Engineer: The target is the winged helix DNA-binding protein from Hominibacterium faecale.

Target sequence: MGESNFYCSDLYKRIANQQKVLLNKEMDKHGVTYVQSLVVLYVLEQEKQFGPEHEVTQKDVEHYLNLRSSTVTHILARAEENGLITREKSLKDSRAKHLSVTPKGQNLIPVFFSVLDSIENKMTAGMNEEERQLLKRLLSQVADNLTDEKG

Starting nanobody, numbered sequentially along the chain: QVQLVESGGGLVQPGGSLRLSCAASGSVLRVIGGGWYRQAPGKQRELVAHISFFGNLYYADSVKGRFTISRDNAKNTVYLQMNSLKPEDTAVYYCNEFYLYRDKDGKLKADIGDSWGQGTQVTVSS

This is the structural model for those sequences.
Amino acid sequence: MGESNFYCSDLYKRIANQQKVLLNKEMDKHGVTYVQSLVVLYVLEQEKQFGPEHEVTQKDVEHYLNLRSSTVTHILARAEENGLITREKSLKDSRAKHLSVTPKGQNLIPVFFSVLDSIENKMTAGMNEEERQLLKRLLSQVADNLTDEKG
Amino acid sequence: QVQLVESGGGLVQPGGSLRLSCAASGSVLRVIGGGWYRQAPGKQRELVAHISFFGNLYYADSVKGRFTISRDNAKNTVYLQMNSLKPEDTAVYYCNEFYLYRDKDGKLKADIGDSWGQGTQVTVSS
Repeated sequence: MGESNFYCSDLYKRIANQQKVLLNKEMDKHGVTYVQSLVVLYVLEQEKQFGPEHEVTQKDVEHYLNLRSSTVTHILARAEENGLITREKSLKDSRAKHLSVTPKGQNLIPVFFSVLDSIENKMTAGMNEEERQLLKRLLSQVADNLTDEKG
Repeated sequence: QVQLVESGGGLVQPGGSLRLSCAASGSVLRVIGGGWYRQAPGKQRELVAHISFFGNLYYADSVKGRFTISRDNAKNTVYLQMNSLKPEDTAVYYCNEFYLYRDKDGKLKADIGDSWGQGTQVTVSS
């Protein structure tokens, strides 16, 4: 077949989009969305890293997901309805609500990474170990090249 | 089960360097995050550095520019490279890793910061 004129960025945009589609499909079997899973992971990590006095707010989630406030409000409401998180008034700022992950939400962690592993295996099907290592090395270099920007 | 073992501590002069290692052993399938904490005598344990689930790095202000956290997934090990050490860095350093494992029944589980090692002493003396 003829040569490909596509930029690498076209390829990894397609890969990222298809990974999201597959993640949503698999997480739907567990009654949650991909983005709800990301919220749970983010909130849980913040709780566990910074201890009990650190409060995670909707504003933090907005920044993390890079989404509008109204969209995040909807996502959080659905995650709370699904029993994955709770929202309570902040002890530091009565106008703010802080987020916490429930035990049901914590149980998503192994599920989410199991789904990621399944997708990774599908993505690398037909590759030998050398090819898999090369792919990871090259993709890591691409990611590193993009993370030197000043913030 | 799974054990977290810190190593690499010791006695150094101000301005010196040490490299701490935190190895997860036993039935660990995958380390998915982790961090280093420290506790000086009479003080609370504090977060020093962390690698998030997706690779984002955090450093406490007191160590920014001097300490570097890194991870070797093949060895299930998280490292803390400590340069330009100061007497204020004297503490017991603990690691805490987030990891996946299989329990006795073969079910996939996660430990999200529930276990701590015994720590490794770092002493910086003038």

Analyst: Every structure and binding effect here is computed rather than measured.

Engineer: Take S52H, F53W and Y58E in the binder's CDR2. S52 grazes target E45, F53 lies against target L41, E45 and F113, and Y58 meets target F50. Is this mutant tighter or looser?

Analyst: Looser, by prediction, so the start remains the parent sequence. H52 hydrogen-bonds to target E45 and W53 reaches additional hydrophobic residues, but the binder shifts and loses the backbone hydrogen bond from position 53 to E45. The added bulk may displace the loop.

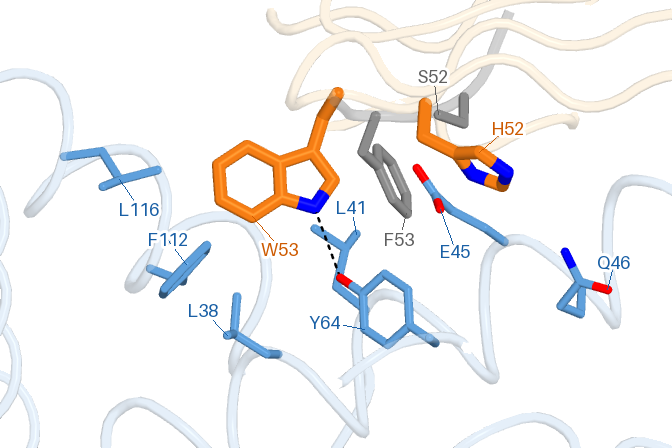
F53W and S52H near target L38, L41, E45, F112 and L116, with old side chains gray, new ones orange and target residues blue. Here and below, any dashes link polar atoms that lie close in one sampled model; the text counts only contacts that most of the models share.

Engineer: Do Y58W, L100W and L108N improve the fit? Y58 touches target F50, while in CDR3, L100 meets target F113 and L108 covers target P110 and S114.

Analyst: No, predicted binding worsens. W58 keeps its partner and W100 spreads over target P110, F113 and S114, but N108 only skims target D117. Losing leucine's nonpolar contact may outweigh the gains.

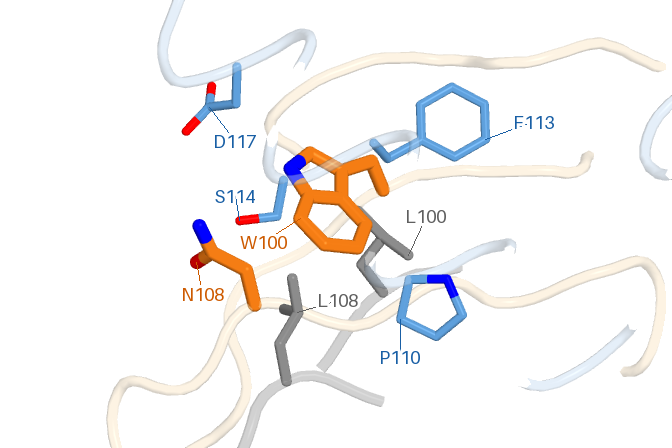
L100W and L108N with target P110, F113, S114 and D117.

Engineer: What's the verdict on I32V, H50K and F54Y? I32 in CDR1 touches target F113. In CDR2, H50 hydrogen-bonds to target E45 and Q49, and F54 rests against target L38, L41 and F112.

Analyst: Unfavorable: weaker modelled binding. V32 keeps its contact and K50 forms a salt bridge with target E45, but Y54 leaves the hydrophobic patch for target Y64, a plausible cost.

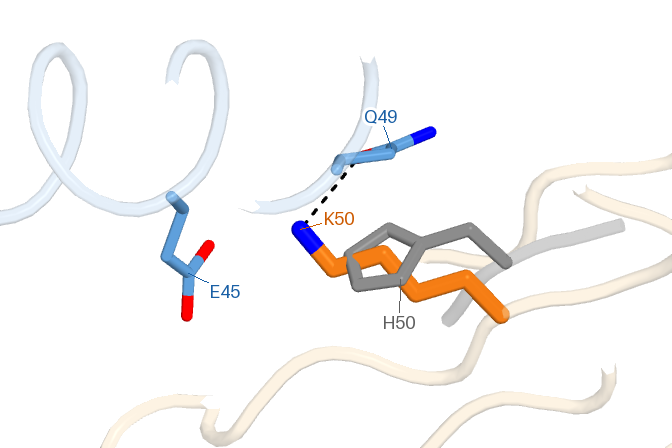
H50K with target E45 and Q49.

Engineer: How would you classify F53Y, F98L and L100F? F53 and L100 both touch target F113, and F98 in CDR3 lies along target E45, K48 and Q49.

Analyst: Strongly detrimental to predicted affinity. F100 adds target I109 and P110, but Y53 loses the backbone bond to target E45 and L98 makes little contact. No single change can be blamed.

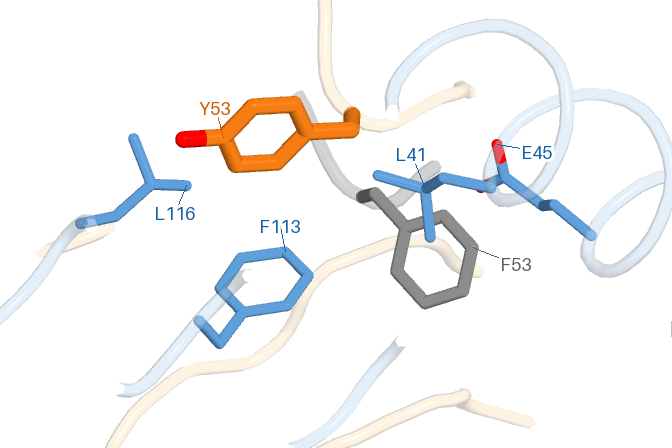
F53Y with target L41, E45, F113 and L116.

Engineer: Rate I32D, F53Y and F98H. These replace two residues touching target F113 and the ring beside target E45, K48 and Q49.

Analyst: Strongly negative, the prediction says. The mutant cannot be placed reliably, so its contacts are unknown. A charge beside the target's aromatic ring is one suspect.

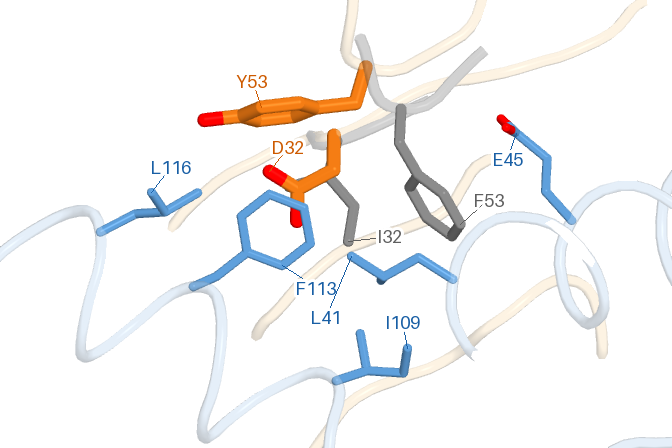
F53Y and I32D laid onto the parent's pose, near target L41, E45, I109, F113 and L116.

Engineer: Is a mutant with F98L, L108V and A110V tighter or looser? All sit in CDR3, where F98 meets target E45, K48 and Q49, L108 meets target P110 and S114, and A110 meets target I109 and P110.

Analyst: Tighter in the model, and it becomes the parent sequence. L98 settles against target L44, E45 and K48, V108 keeps target P110, and V110 touches target Q106 and I109. Binder D111 also gains a salt bridge to K48. The aliphatic side chains may seat the loop better together; F98L also appears in a much weaker mutant, so it earns no separate credit.

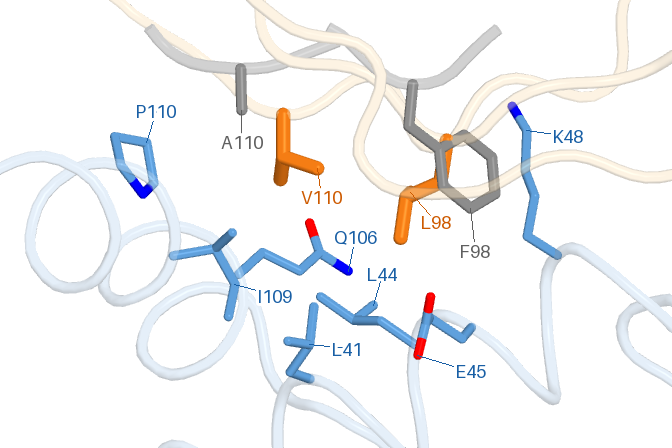
F98L and A110V with target L44, E45, K48, Q106, I109 and P110.

Engineer: Do I32D, H50Y and I112R improve on this parent? I32 touches target F113, H50 hydrogen-bonds to target Q49, and I112 in CDR3 meets target Q106.

Analyst: No, computed binding is far worse. No dependable arrangement emerges, though swapping two nonpolar contact residues for charged ones is probably costly.

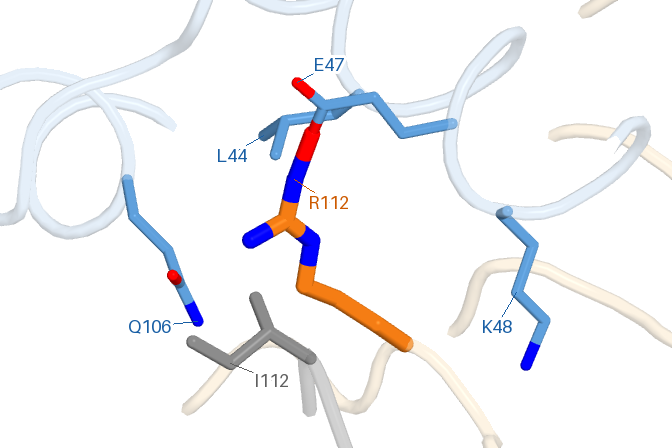
I112R with target L44, E47, K48 and Q106.

Engineer: What's the verdict on G33E, Y58D and L98N? G33 in CDR1 grazes target E45, Y58 now just brushes target Q49, and L98 contacts target L44, E45 and K48.

Analyst: Unfavorable: much weaker predicted binding. D58 and N98 hydrogen-bond to target Q49 and K48 respectively, but E33 presses against target E45. Like-charge repulsion and the lost leucine packing may outweigh the new bonds.

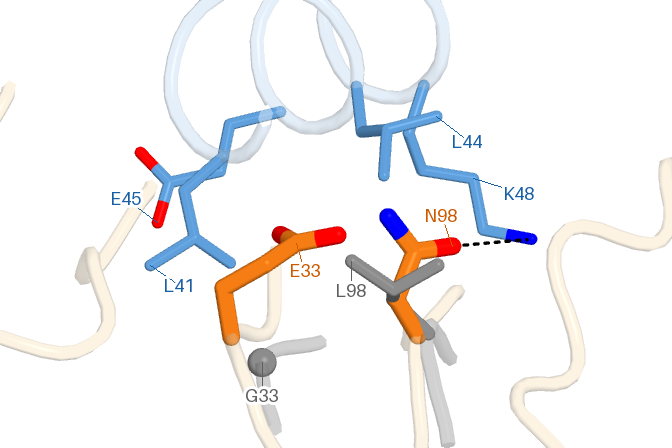
L98N and G33E with target L41, L44, E45 and K48.

Engineer: Classify I32N alone, at the contact with target F113.

Analyst: Strongly detrimental in the model. N32 still touches that ring, so proximity seems insufficient. A polar amide probably pays for shedding water where isoleucine benefits from burial.

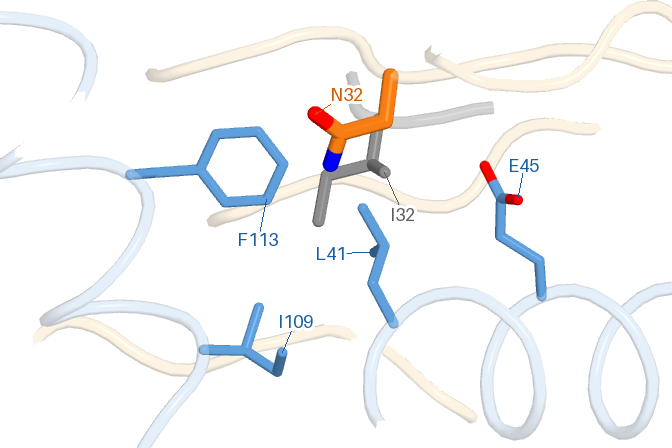
I32N with target L41, E45, I109 and F113.

Engineer: Rate L100V. In the parent sequence, this leucine spans target P110 and F113.

Analyst: Negative for predicted affinity. V100 keeps F113 but loses P110, suggesting that valine is too short to bridge them.

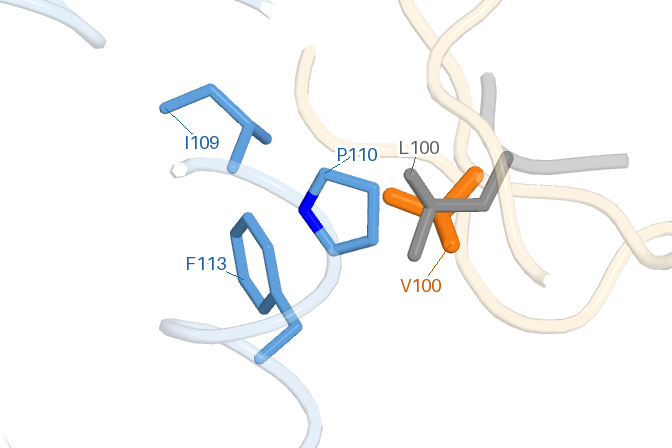
L100V with target I109, P110 and F113.

Engineer: Is L100M, replacing the same bridging leucine, tighter or looser?

Analyst: Neither; expected affinity roughly matches the parent, and leucine stays. M100 reaches target I109, P110 and F113, so a flexible nonpolar chain of sufficient length appears to do the same job.

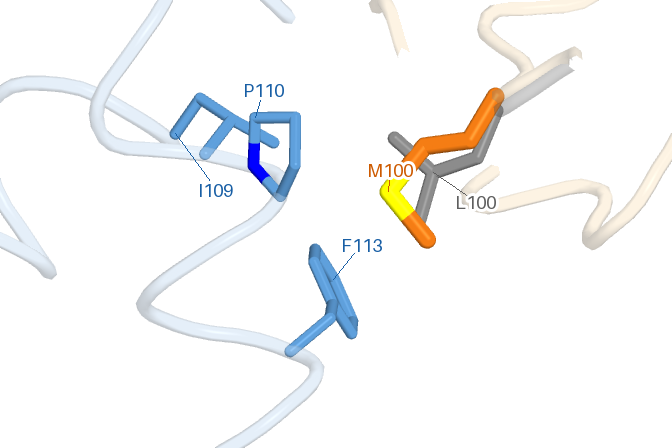
L100M with target I109, P110 and F113.

Engineer: Do F53N, E97D and L100P improve complementarity? F53 now contacts target L41, F113 and L116, E97 in CDR3 grazes target K48, and L100 covers target P110 and F113.

Analyst: No, modelled binding worsens sharply. N53 keeps only its backbone bond to target E45, D97 skims target Q49, and P100 retains just F113. The binder shifts, and its R30 loses a salt bridge to target D117 while its R102 gains one. Lost hydrophobic packing is the likely cost.

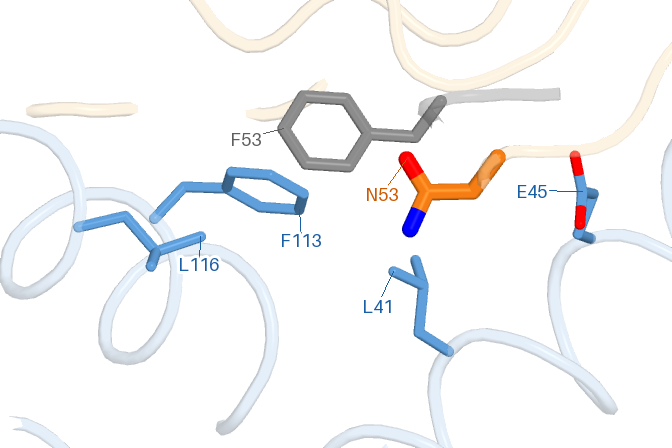
F53N with target L41, E45, F113 and L116.

Engineer: What's the verdict on G113E in CDR3? This glycine's backbone hydrogen-bonds to target K48.

Analyst: Indifferent: no real predicted change, so glycine stays. E113 keeps the backbone bond without forming a salt bridge, so its side chain seems to add little.

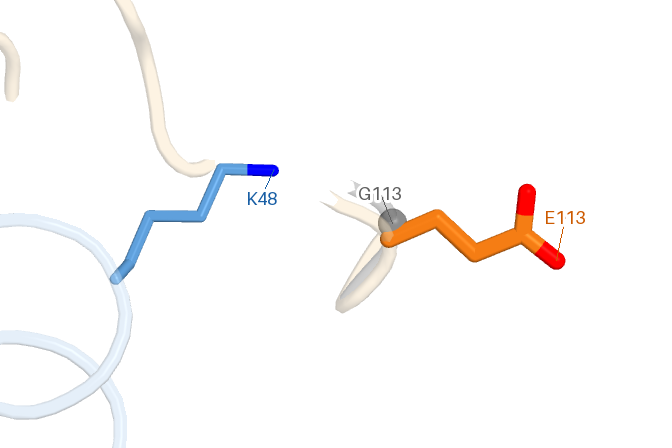
G113E with target K48.

Engineer: Classify H50V, S52H and L100Y. H50 hydrogen-bonds to target Q49, S52 grazes target E45, and L100 spans target P110 and F113.

Analyst: Strongly detrimental, as computed. H52 gains a hydrogen bond to E45, but V50 cannot make the one to Q49, and Y100 loses P110. Those losses may dominate.

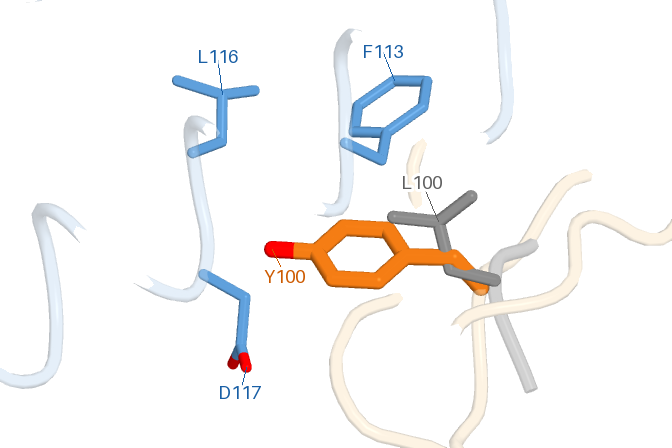
L100Y with target F113, L116 and D117, the old binder laid onto the new pose.

Engineer: Rate I32D by itself, replacing the isoleucine against target F113.

Analyst: Strongly negative for predicted affinity. Its placement is too uncertain to read contacts from, but alongside I32N it suggests that this site needs a nonpolar side chain.

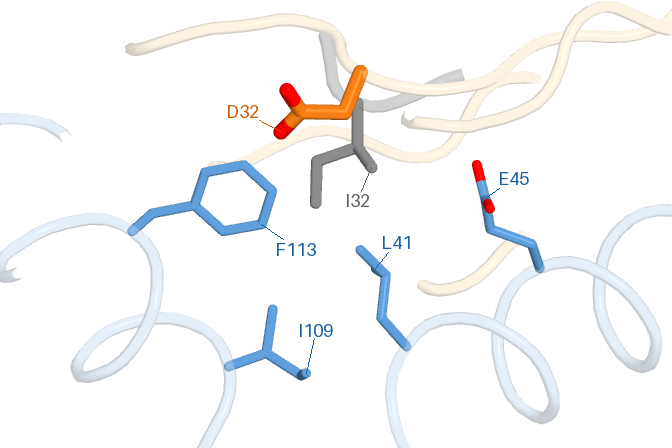
I32D laid onto the parent's pose, near target L41, E45, I109 and F113.

Engineer: Is F53L tighter or looser? The ring touches target L41, F113 and L116, and its backbone bonds to target E45.

Analyst: Looser, by prediction. L53 retains only F113. Being hydrophobic is apparently not enough here; phenylalanine's reach and flat shape probably matter too.

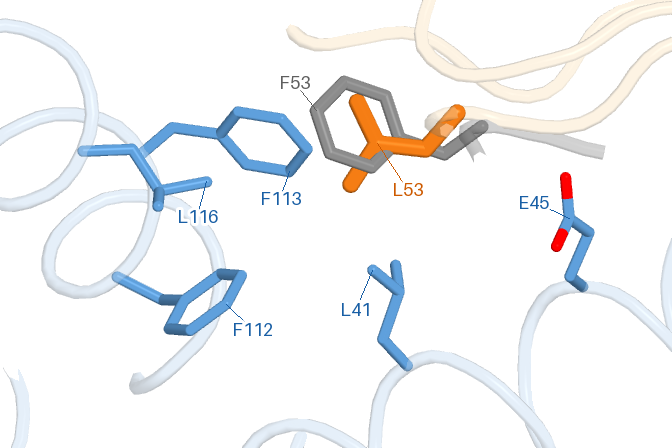
F53L with target L41, E45, F112, F113 and L116.

Engineer: Does D111N in CDR3 improve the interface? The aspartate forms a salt bridge with target K48.

Analyst: Yes, predicted binding improves, and this mutant becomes the parent sequence. N111 hardly contacts K48, so the contacts don't explain the gain.

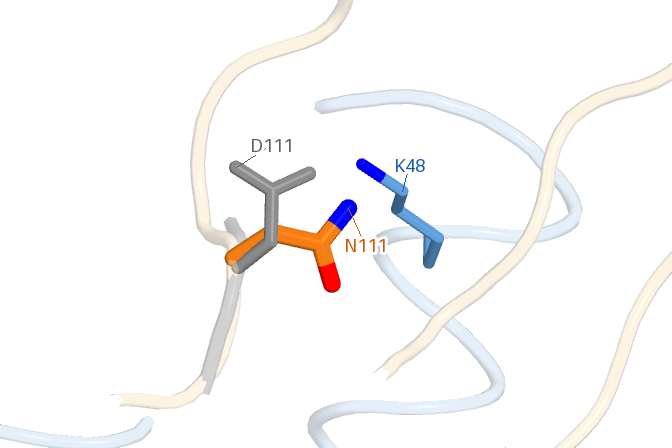
D111N with target K48.

Engineer: What's the verdict on K109R in CDR3, where the lysine only brushes target P110?

Analyst: Indifferent: expected binding is about the same, and lysine stays. R109 merely skims target N107 and P110, consistent with a peripheral position that accepts either positive side chain.

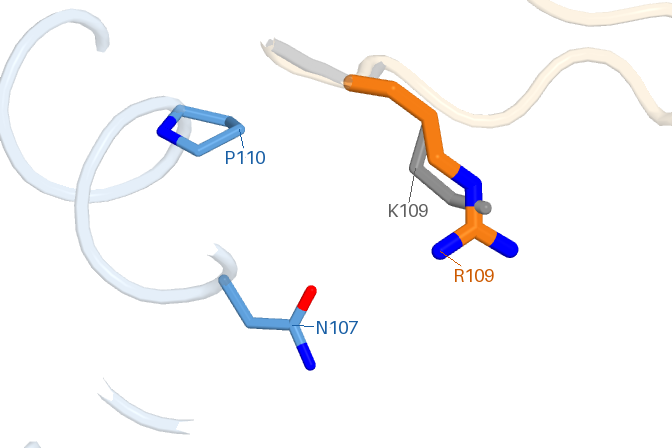
K109R with target N107 and P110.

Engineer: Which design comes out best overall?

Analyst: The one carrying F98L, L108V, A110V and D111N. It is predicted to bind far better than the start, with a confidently modelled interface.

Its sequence: QVQLVESGGGLVQPGGSLRLSCAASGSVLRVIGGGWYRQAPGKQRELVAHISFFGNLYYADSVKGRFTISRDNAKNTVYLQMNSLKPEDTAVYYCNELYLYRDKDGKVKVNIGDSWGQGTQVTVSS

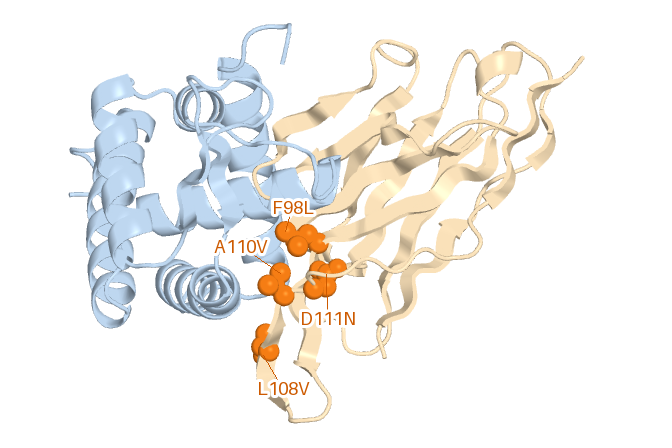
The whole final complex, with the target pale blue, the binder pale orange and side chains that differ from the start as orange spheres.

Engineer: What does this target want from a binder?

Analyst: The predictions favor well-fitted nonpolar cover around target F113: isoleucine at binder position 32, phenylalanine at 53, and leucine or methionine at 100. Binder F54 extends that cover to target L38. They also favor binder L98, V108 and V110 as a set, against target E45, Q106, I109 and P110, and asparagine over aspartate at 111. The retained polar links run from binder R30 to target D117, binder Y37 and H50 to target Q49, and the backbone of binder G113 to target K48.

They disfavor polar or acidic residues at binder position 32, leucine at 53 and valine at 100. Larger aromatics at 53 or 100, replacements for H50, and an acid facing target E45 also fare poorly, though only in combination with other changes. An extra hydrogen bond or salt bridge is no guarantee of better predicted binding, especially when hydrophobic packing is lost.